# Designing a minibinder against an EthD domain-containing protein

The target is an EthD domain-containing protein from Lachnospiraceae.

Target sequence: MIKFSVLYPYKKGAWFDSKYYSKHHIAPYRNDPLVKGIIVESGDYSRDFQNPPQYMCIAHFFYDSMEDLYLSRSPERVASQIKDNVNFTNITATNLVSQIPYYNITKLESAGQE

Starting binder sequence: SEQIFREIEEAFQRAVAAPEGEKEKAENEYVGVAMEKAMNANPADLERIVLMVAAQSLKDPEIGAAYLSLPT

Structure prediction before any mutation:
């Protein structure tokens, strides 16, 4: 199993609309049968008790293989998402591809419940 | 037309063949060509471009990595 992660690092003056991101920006991946799971982690971009978060947002997209990852992140979809970035952030994301040799998740609330 | 697919294939081959000092530039050109053609393609051509680019990225992981590094 392969995980593709998109990391939005905090910077001074950072803006990140997490509601737009989860509702609109990632919608193509919610509808993609090759995507086996999605986790969106949001920092408290409106408030930090101690320090700003290291990341305003980290999104994770799960695939069975590198082939599925490349098929899902098609040239057209990537181009469209680059154009959409200005609608929710001024942060330049960094990306990570990783293998998942182990996971154990006993309970998570499904986004499909909303 | 077959012109779209020939242009993508030629850009891929230039990136594969590029000398080390020119590799990154050639990979960025390939990614740019693939995105431009995909954005302007009808649905049938788009499906073929998607399959073609995925196969090319599997064939040359360095090109795949350049493609996956784009901020989305």
């Amino acid at each position: 199993m392969i995980k593709f992660s998109v990391l939005y690092p905090y910077k001074k003056g950072a803006w990140f609309d997490s509601k737009y991101y989860s509702k609109h920006h990632i919608a193509p991946y919610r509808n993609d049968p090759l995507v086996k799971g999605i986790i969106v982690e949001s920092g408290d971009y409106s408030r930090d008790f101690q320090n700003p978060p290291q990341y305003m947002c980290i999104a994770h997209f799960f695939y069975d293989s590198m082939e599925d990852l490349y098929l899902s992140r098609s040239p057209e979809r990537v181009a469209s998402q680059i154009k959409d970035n200005v609608n929710f952030t001024n942060i330049t994301a960094t990306n990570l591809v990783s293998q998942i040799p182990y996971y154990n998740i006993t309970k998570l609330e499904s986004a499909g419940q909303e | 037309s077959e012109q779209i697919f020939r242009e993508i294939e030629e850009a891929f081959q230039r990136a594969v063949a590029a000398p080390e000092g020119e590799k990154e530039k050639a990979e960025n050109e390939y990614v740019g060509v693939a995105m431009e053609k995909a954005m302007n393609a009808n649905p049938a051509d788009l499906e073929r471009i998607v399959l073609m680019v995925a196969a090319q990225s599997l064939k040359d992981p360095e090109i795949g990595a350049a493609y996956l590094s784009l901020p989305t």

All structures and binding effects described here come from computation, not from measurement.

## Step 1: T72S

What happens when the binder's last residue loses a methyl group through T72S? Predicted binding stays about the same. Like threonine, serine hydrogen-bonds to the target's R73 and, through the backbone, to H25. It still touches the target's V78 but no longer packs against R73 or Q81, so the methyl seems dispensable. The starting design remains the parent, the best design so far, on which the next changes are made.

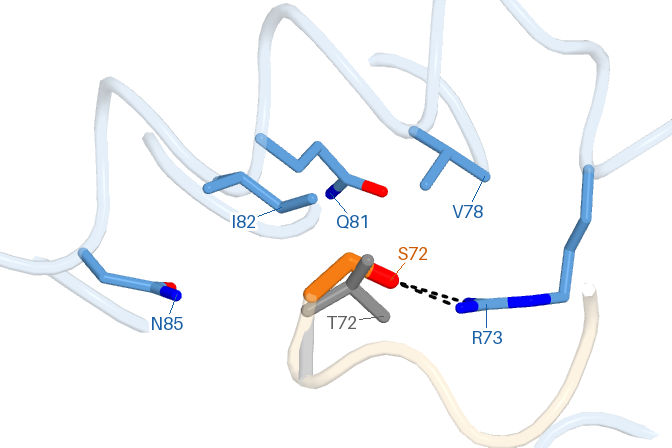
T72S beside target R73, V78, Q81, I82 and N85, with the old side chain in gray, the new one in orange and target residues in blue. Dashes in these pictures mark polar contacts in a single prediction; the description keeps to bonds found in a majority of the models.

## Step 2: P71S/T72S

How does the binder fare with serine at both positions of its tail, P71S/T72S? The pair is predicted to boost binding greatly. P71 touched the target's T92 and made a backbone hydrogen bond to N85. S71 instead packs against target F4, hydrogen-bonds to R73 and Q81, and makes a backbone bond to N95. S72 now bonds to target H25 and N85, and through the backbone to Y21 and Q81.

Nearby, the backbone bond to target N95 passes from binder L70 to S69, and binder M35 reaches target V78 and I82. Replacing a rigid proline plausibly lets the tail settle among these polar partners. T72S alone made little difference, so P71S appears necessary, though it is not tested by itself. This design becomes the parent.

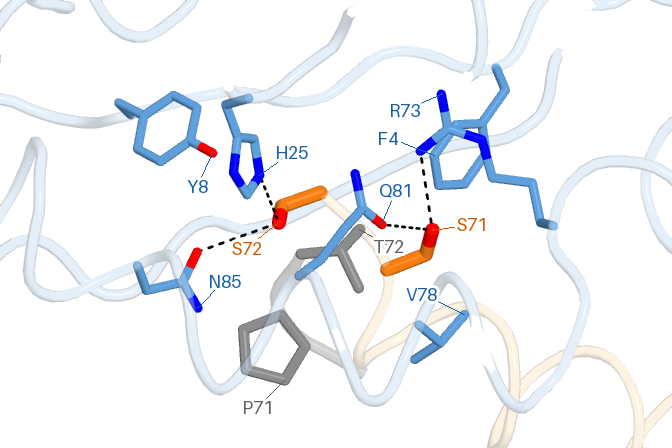
P71S/T72S with target F4, Y8, H25, R73, Q81 and N85.

## Step 3: S69Q

Does a longer polar side chain in the binder's fourth helix, S69Q, matter? Modelled binding is essentially unchanged. Serine and glutamine both make a backbone hydrogen bond to the target's N95, and the longer side chain finds no new partner. The parent is kept.

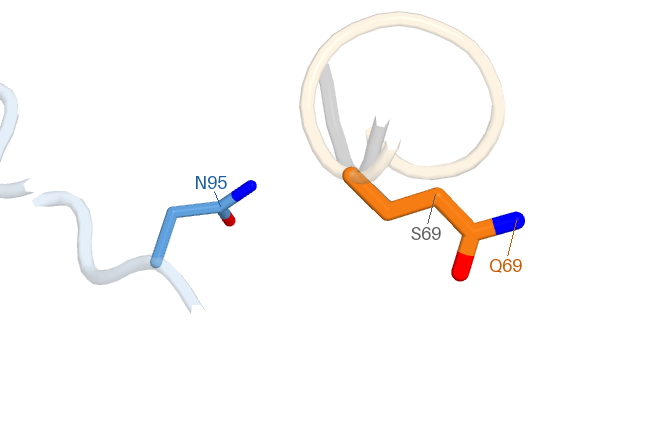
S69Q next to target N95.

## Step 4: L68I/S72V

What follows from L68I/S72V, which puts branched, nonpolar residues in the fourth helix and tail? Together they are predicted to diminish binding sharply, and the binder cannot be placed reliably. In the parent, L68 packs against the target's F4, L69, Y70 and R73, while S72 sits among polar groups. Isoleucine branches closer to the backbone and may fit poorly, and valine lacks serine's hydroxyl. Either could be responsible, and neither is retained.

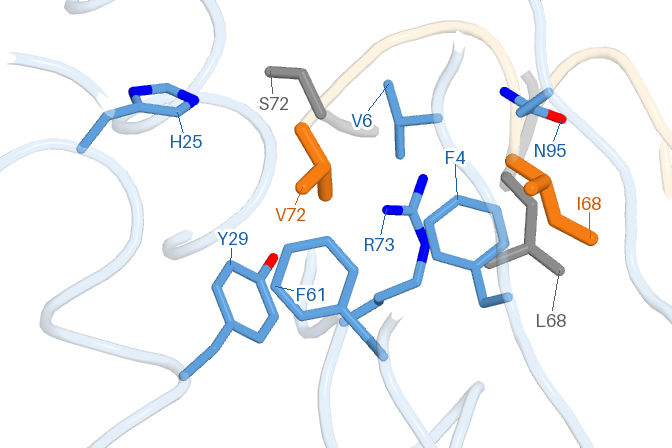
L68I/S72V with target F4, V6, H25, Y29, F61, R73 and N95.

## Step 5: L68H

What does a polar ring do in the same helix position, as L68H? It is predicted to diminish binding. Histidine keeps leucine's contacts with the target's F4, L69 and Y70 and the backbone bond to N95. It loses target R73, however, and binder L58 loses target M66. This largely hydrophobic site probably suits leucine better than a ring whose nitrogens need partners. The parent stands.

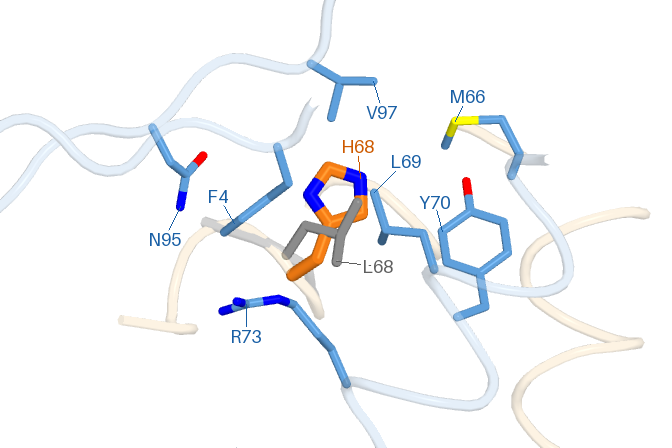
L68H among target F4, M66, L69, Y70, R73, N95 and V97.

## Step 6: V50Y/S72H

How do aromatic rings in the third helix and tail, V50Y/S72H, affect the design? Computed binding falls steeply, and no dependable bound arrangement emerges. The parent's V50 rests against the target's L71 and S74, and its S72 hydrogen-bonds to target H25 and N85. Larger side chains could crowd either site, but this pair cannot show which. Both changes are dropped.

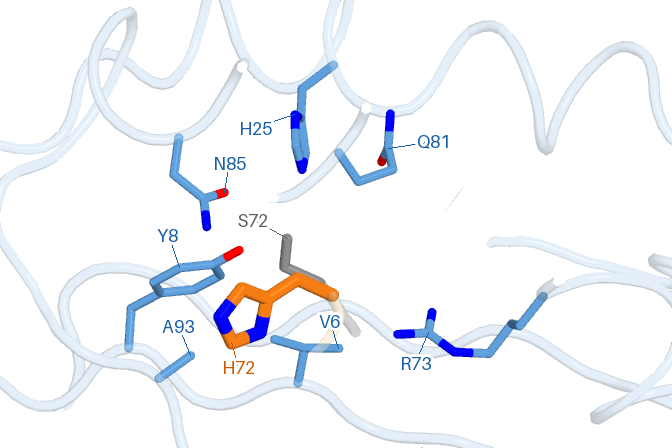
S72H with target V6, Y8, H25, R73, Q81, N85 and A93.

## Step 7: A54M

What comes of lengthening a side chain in the third helix with A54M? The change is predicted to diminish binding. Alanine packs against the target's Y70 and L71. Methionine keeps both and adds E67, while binder Y67 gains contact with target R73. The contacts alone do not explain the result, although a long, flexible chain may be costly to fit where the helices lie close. Alanine stays.

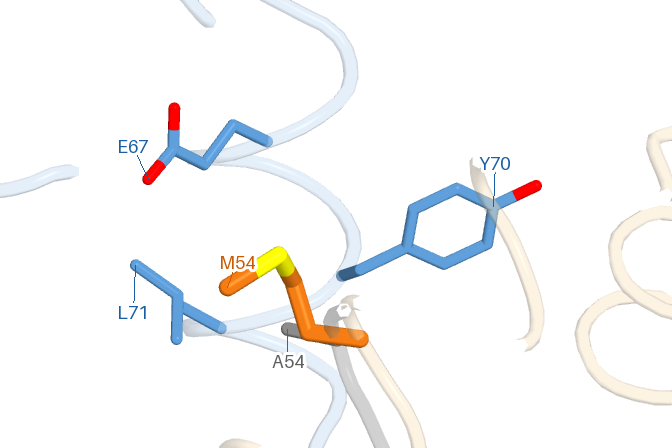
A54M facing target E67, Y70 and L71.

## Step 8: M39R

What is the effect of a positive charge in the second helix, M39R? A large loss of binding is predicted. Methionine lies against the target's E76 and A79, whereas arginine holds no consistent contact with the target. The nearby glutamate might suggest a salt bridge, but none appears, so opposite charges are no guarantee of a useful interaction. The change is discarded.

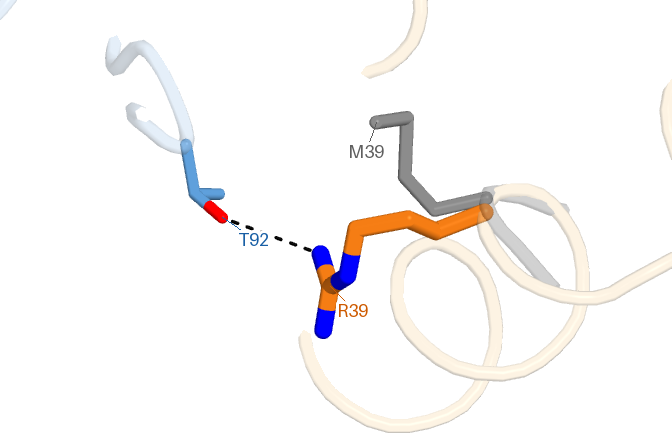
M39R with target T92, the old binder laid onto the new pose.

## Step 9: L46A/L70M

What if leucines in the third and fourth helices are replaced through L46A/L70M? The combination is predicted to diminish binding severely, leaving the binder's position uncertain. In the parent, L46 touches the target's E76 and L70 touches its I82. Alanine removes much of the first side chain, and methionine reshapes the second. Lost packing is a plausible cause, but the effects cannot be separated. Both leucines remain.

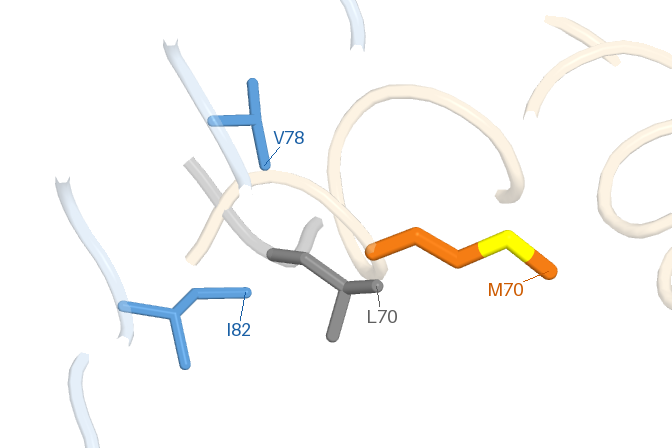
L70M near target V78 and I82.

## Step 10: S57L

How does the third helix respond to a larger, nonpolar residue, S57L? This change is predicted to boost binding. Both serine and leucine contact the target's Y70, but leucine offers more hydrophobic surface to the aromatic ring and also favors a helix more strongly. Either property could explain the gain, which comes even though binder S69 loses its backbone bond to target N95. The S57L design becomes the parent.

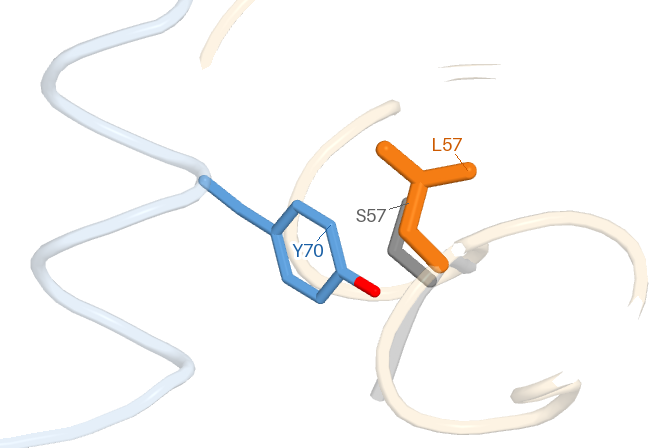
S57L against target Y70.

## Step 11: Y67A/L68D

What happens with Y67A/L68D, at neighboring positions in the fourth helix? Predicted binding drops heavily, with no trustworthy placement of the binder. The parent's Y67 packs against the target's Y70, R73, P75 and V78, and L68 against its F4, L69 and Y70. Alanine removes the ring, and aspartate brings a charge to a hydrophobic site. Both are likely to be costly, though their shares are unknown. The parent is unchanged.

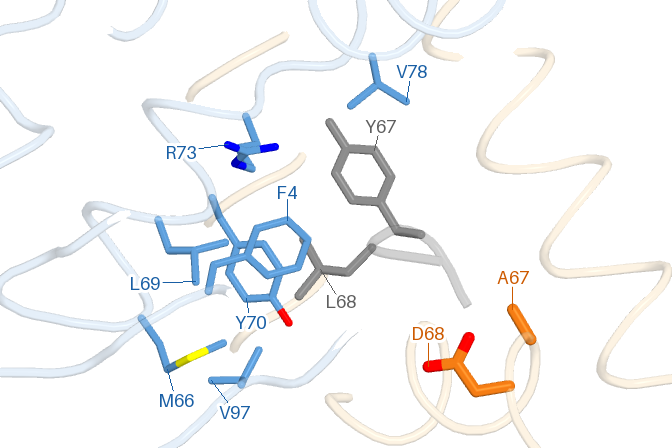
Y67A/L68D laid onto the earlier design's pose, with target F4, M66, L69, Y70, R73, V78 and V97.

## Step 12: M35L

How does one hydrophobic residue compare with another in the second helix, as in M35L? Binding is predicted to hold roughly steady. Leucine covers the target's P75, V78 and A79, as methionine does, but falls short of I82. Binder A34 also loses target P75, and binder M39 loses target E76. Keeping the main nonpolar patch covered seems sufficient. With no clear gain, M35 stays.

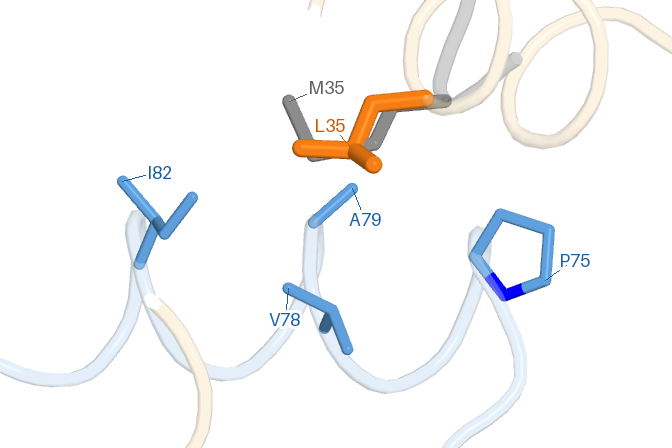
M35L over target P75, V78, A79 and I82.

## Step 13: M39Q/L46F

What does M39Q/L46F do to the binder residues around the target's E76? The pair leaves computed binding much as it was. Glutamine keeps methionine's contact with target A79 but not with E76, while phenylalanine touches E76 as leucine did. Position 39 can thus accept a neutral polar residue, at least alongside F46, although the changes could be offsetting each other. Neither is carried forward.

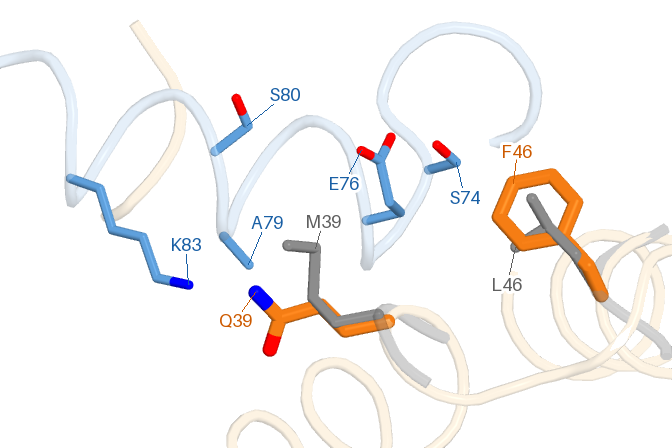
M39Q/L46F with target S74, E76, A79, S80 and K83.

## Step 14: A54V/L58M

Where does A54V/L58M, a pair of nonpolar swaps in the third helix, leave the design? Predicted binding is about level with the parent's. V54 retains alanine's contacts with the target's Y70 and L71, and M58 retains leucine's with M66, E67 and Y70. Binder A34, V50 and L70 lose touch with target P75, L71 and I82, respectively. In this pairing, position 54 tolerates modest growth, in contrast to the longer methionine tried earlier. The parent is kept.

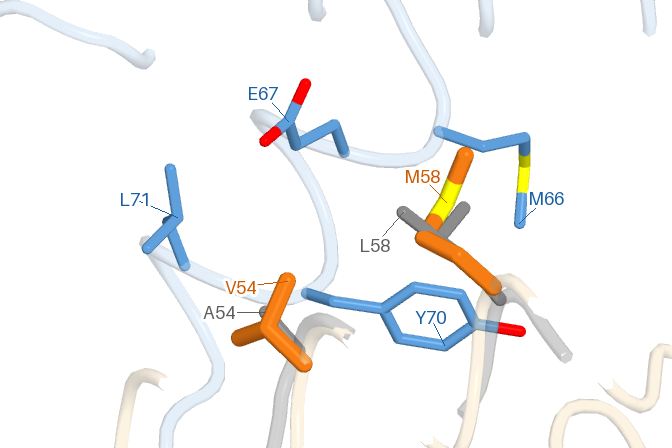
A54V/L58M along target M66, E67, Y70 and L71.

## Step 15: A38L

What results from enlarging an alanine in the second helix with A38L? It is predicted to diminish binding greatly. Leucine touches the target's P75 and E76, just as alanine does, but binder A34 loses target P75 and binder L70 loses target I82. The extra bulk probably disturbs a close fit between the helices, with effects beyond its own position. Alanine is retained.

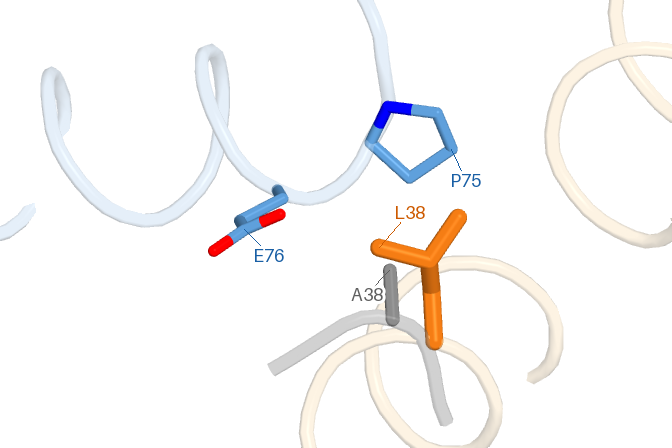
A38L against target P75 and E76.

## Step 16: Y67F

Does removing a hydroxyl in the fourth helix, through Y67F, alter binding? The predicted effect is negligible. Phenylalanine loses tyrosine's hydrogen bonds to the backbone of target R73 and S74, along with its contact with target Y70. It still packs against R73, P75 and V78, which suggests that the ring matters more than the hydroxyl. The parent keeps Y67.

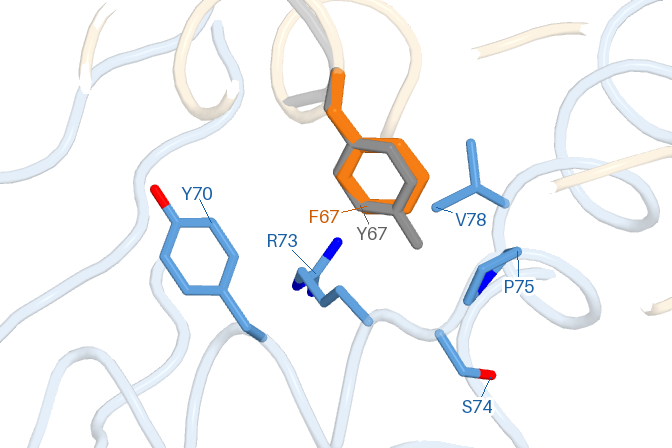
Y67F with target Y70, R73, S74, P75 and V78.

## Step 17: A38E/S69T

How does the binder fare with A38E/S69T, in its second and fourth helices? These changes are predicted to diminish binding drastically, and the complex cannot be modelled with confidence. The parent's A38 sits against the target's P75 and E76, where glutamate would add bulk and a like charge. Binder S69 only grazes target N95 and earlier tolerated glutamine. A38E is therefore the likelier cause, although it is not isolated. Both changes are set aside.

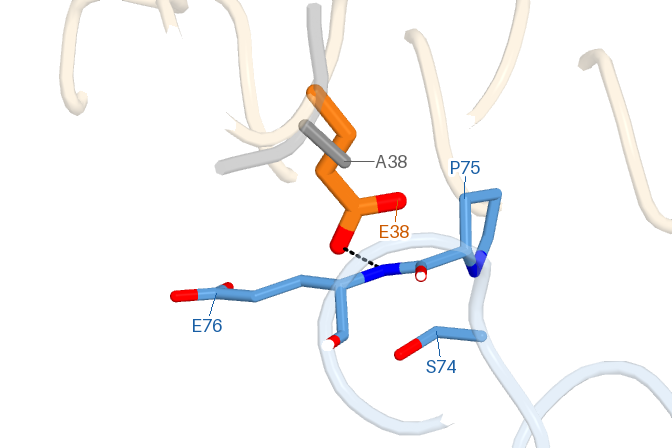
A38E near target S74, P75 and E76.

## Step 18: A38P/L57I

What is the effect of A38P/L57I, in the second and third helices? Modelled binding declines sharply. I57 still packs against the target's Y70, but P38 loses alanine's contact with target E76 and only brushes P75. Its binder neighbors A34, M35 and M39 lose target P75, I82 and E76, respectively, while binder S71 gains target V78. Losses clustered along the second helix suggest distortion by proline, though L57I may contribute. The parent stands.

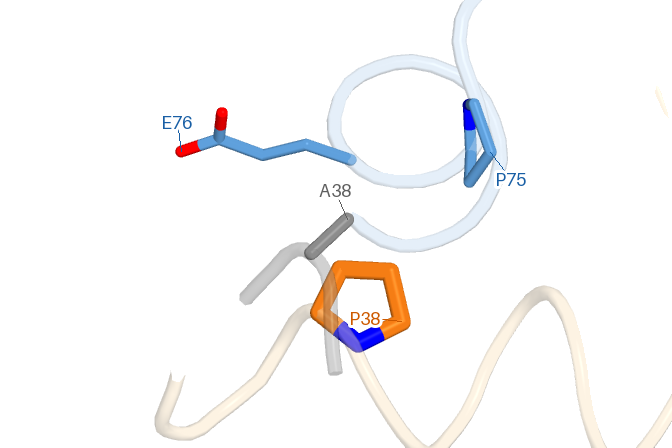
A38P beside target P75 and E76.

## The resulting design

The best design is the one from step 10, carrying S57L/P71S/T72S. It is predicted to bind far better than the starting binder, and its interface is modelled with confidence.

Final binder sequence: SEQIFREIEEAFQRAVAAPEGEKEKAENEYVGVAMEKAMNANPADLERIVLMVAAQLLKDPEIGAAYLSLSS

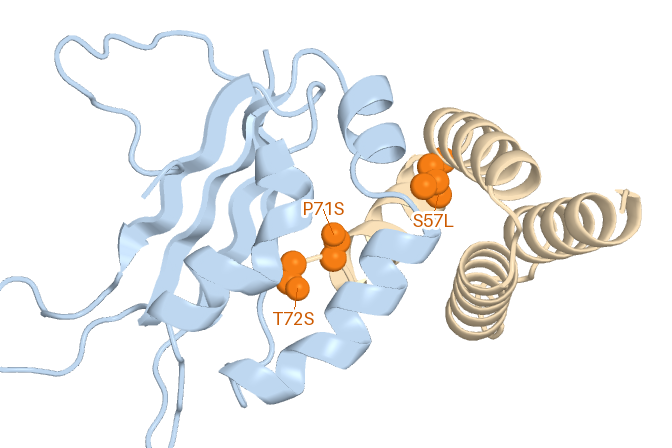
The whole final complex, with the target in pale blue, the binder in pale orange and side chains that differ from the start as orange spheres.

## What this target wants from a binder

The predictions favor nonpolar packing along the target's helices. Binder L57 suits the target's Y70 better than serine does, and binder L68 suits the site formed by target F4, L69 and Y70 better than histidine does. An aromatic ring at binder position 67, tyrosine or phenylalanine, covers target R73, P75 and V78. Methionine or leucine serves at binder position 35, and M39, L46, V50, L58 and L70 supply further packing.

Where the helices approach closely, the predictions favor small residues: alanine at binder position 38, against target P75 and E76, and alanine or perhaps valine at 54. In the tail they favor serines at 71 and 72, which hydrogen-bond to the target's H25, R73, Q81 and N85.

The clearest things to avoid in the binder, by these predictions, are bulk at 38, arginine at 39, methionine at 54 and histidine at 68. Glutamate or proline at 38, removal of the ring at 67, aspartate at 68 and valine or histidine at 72 are also suspect, though each is tested only alongside another change.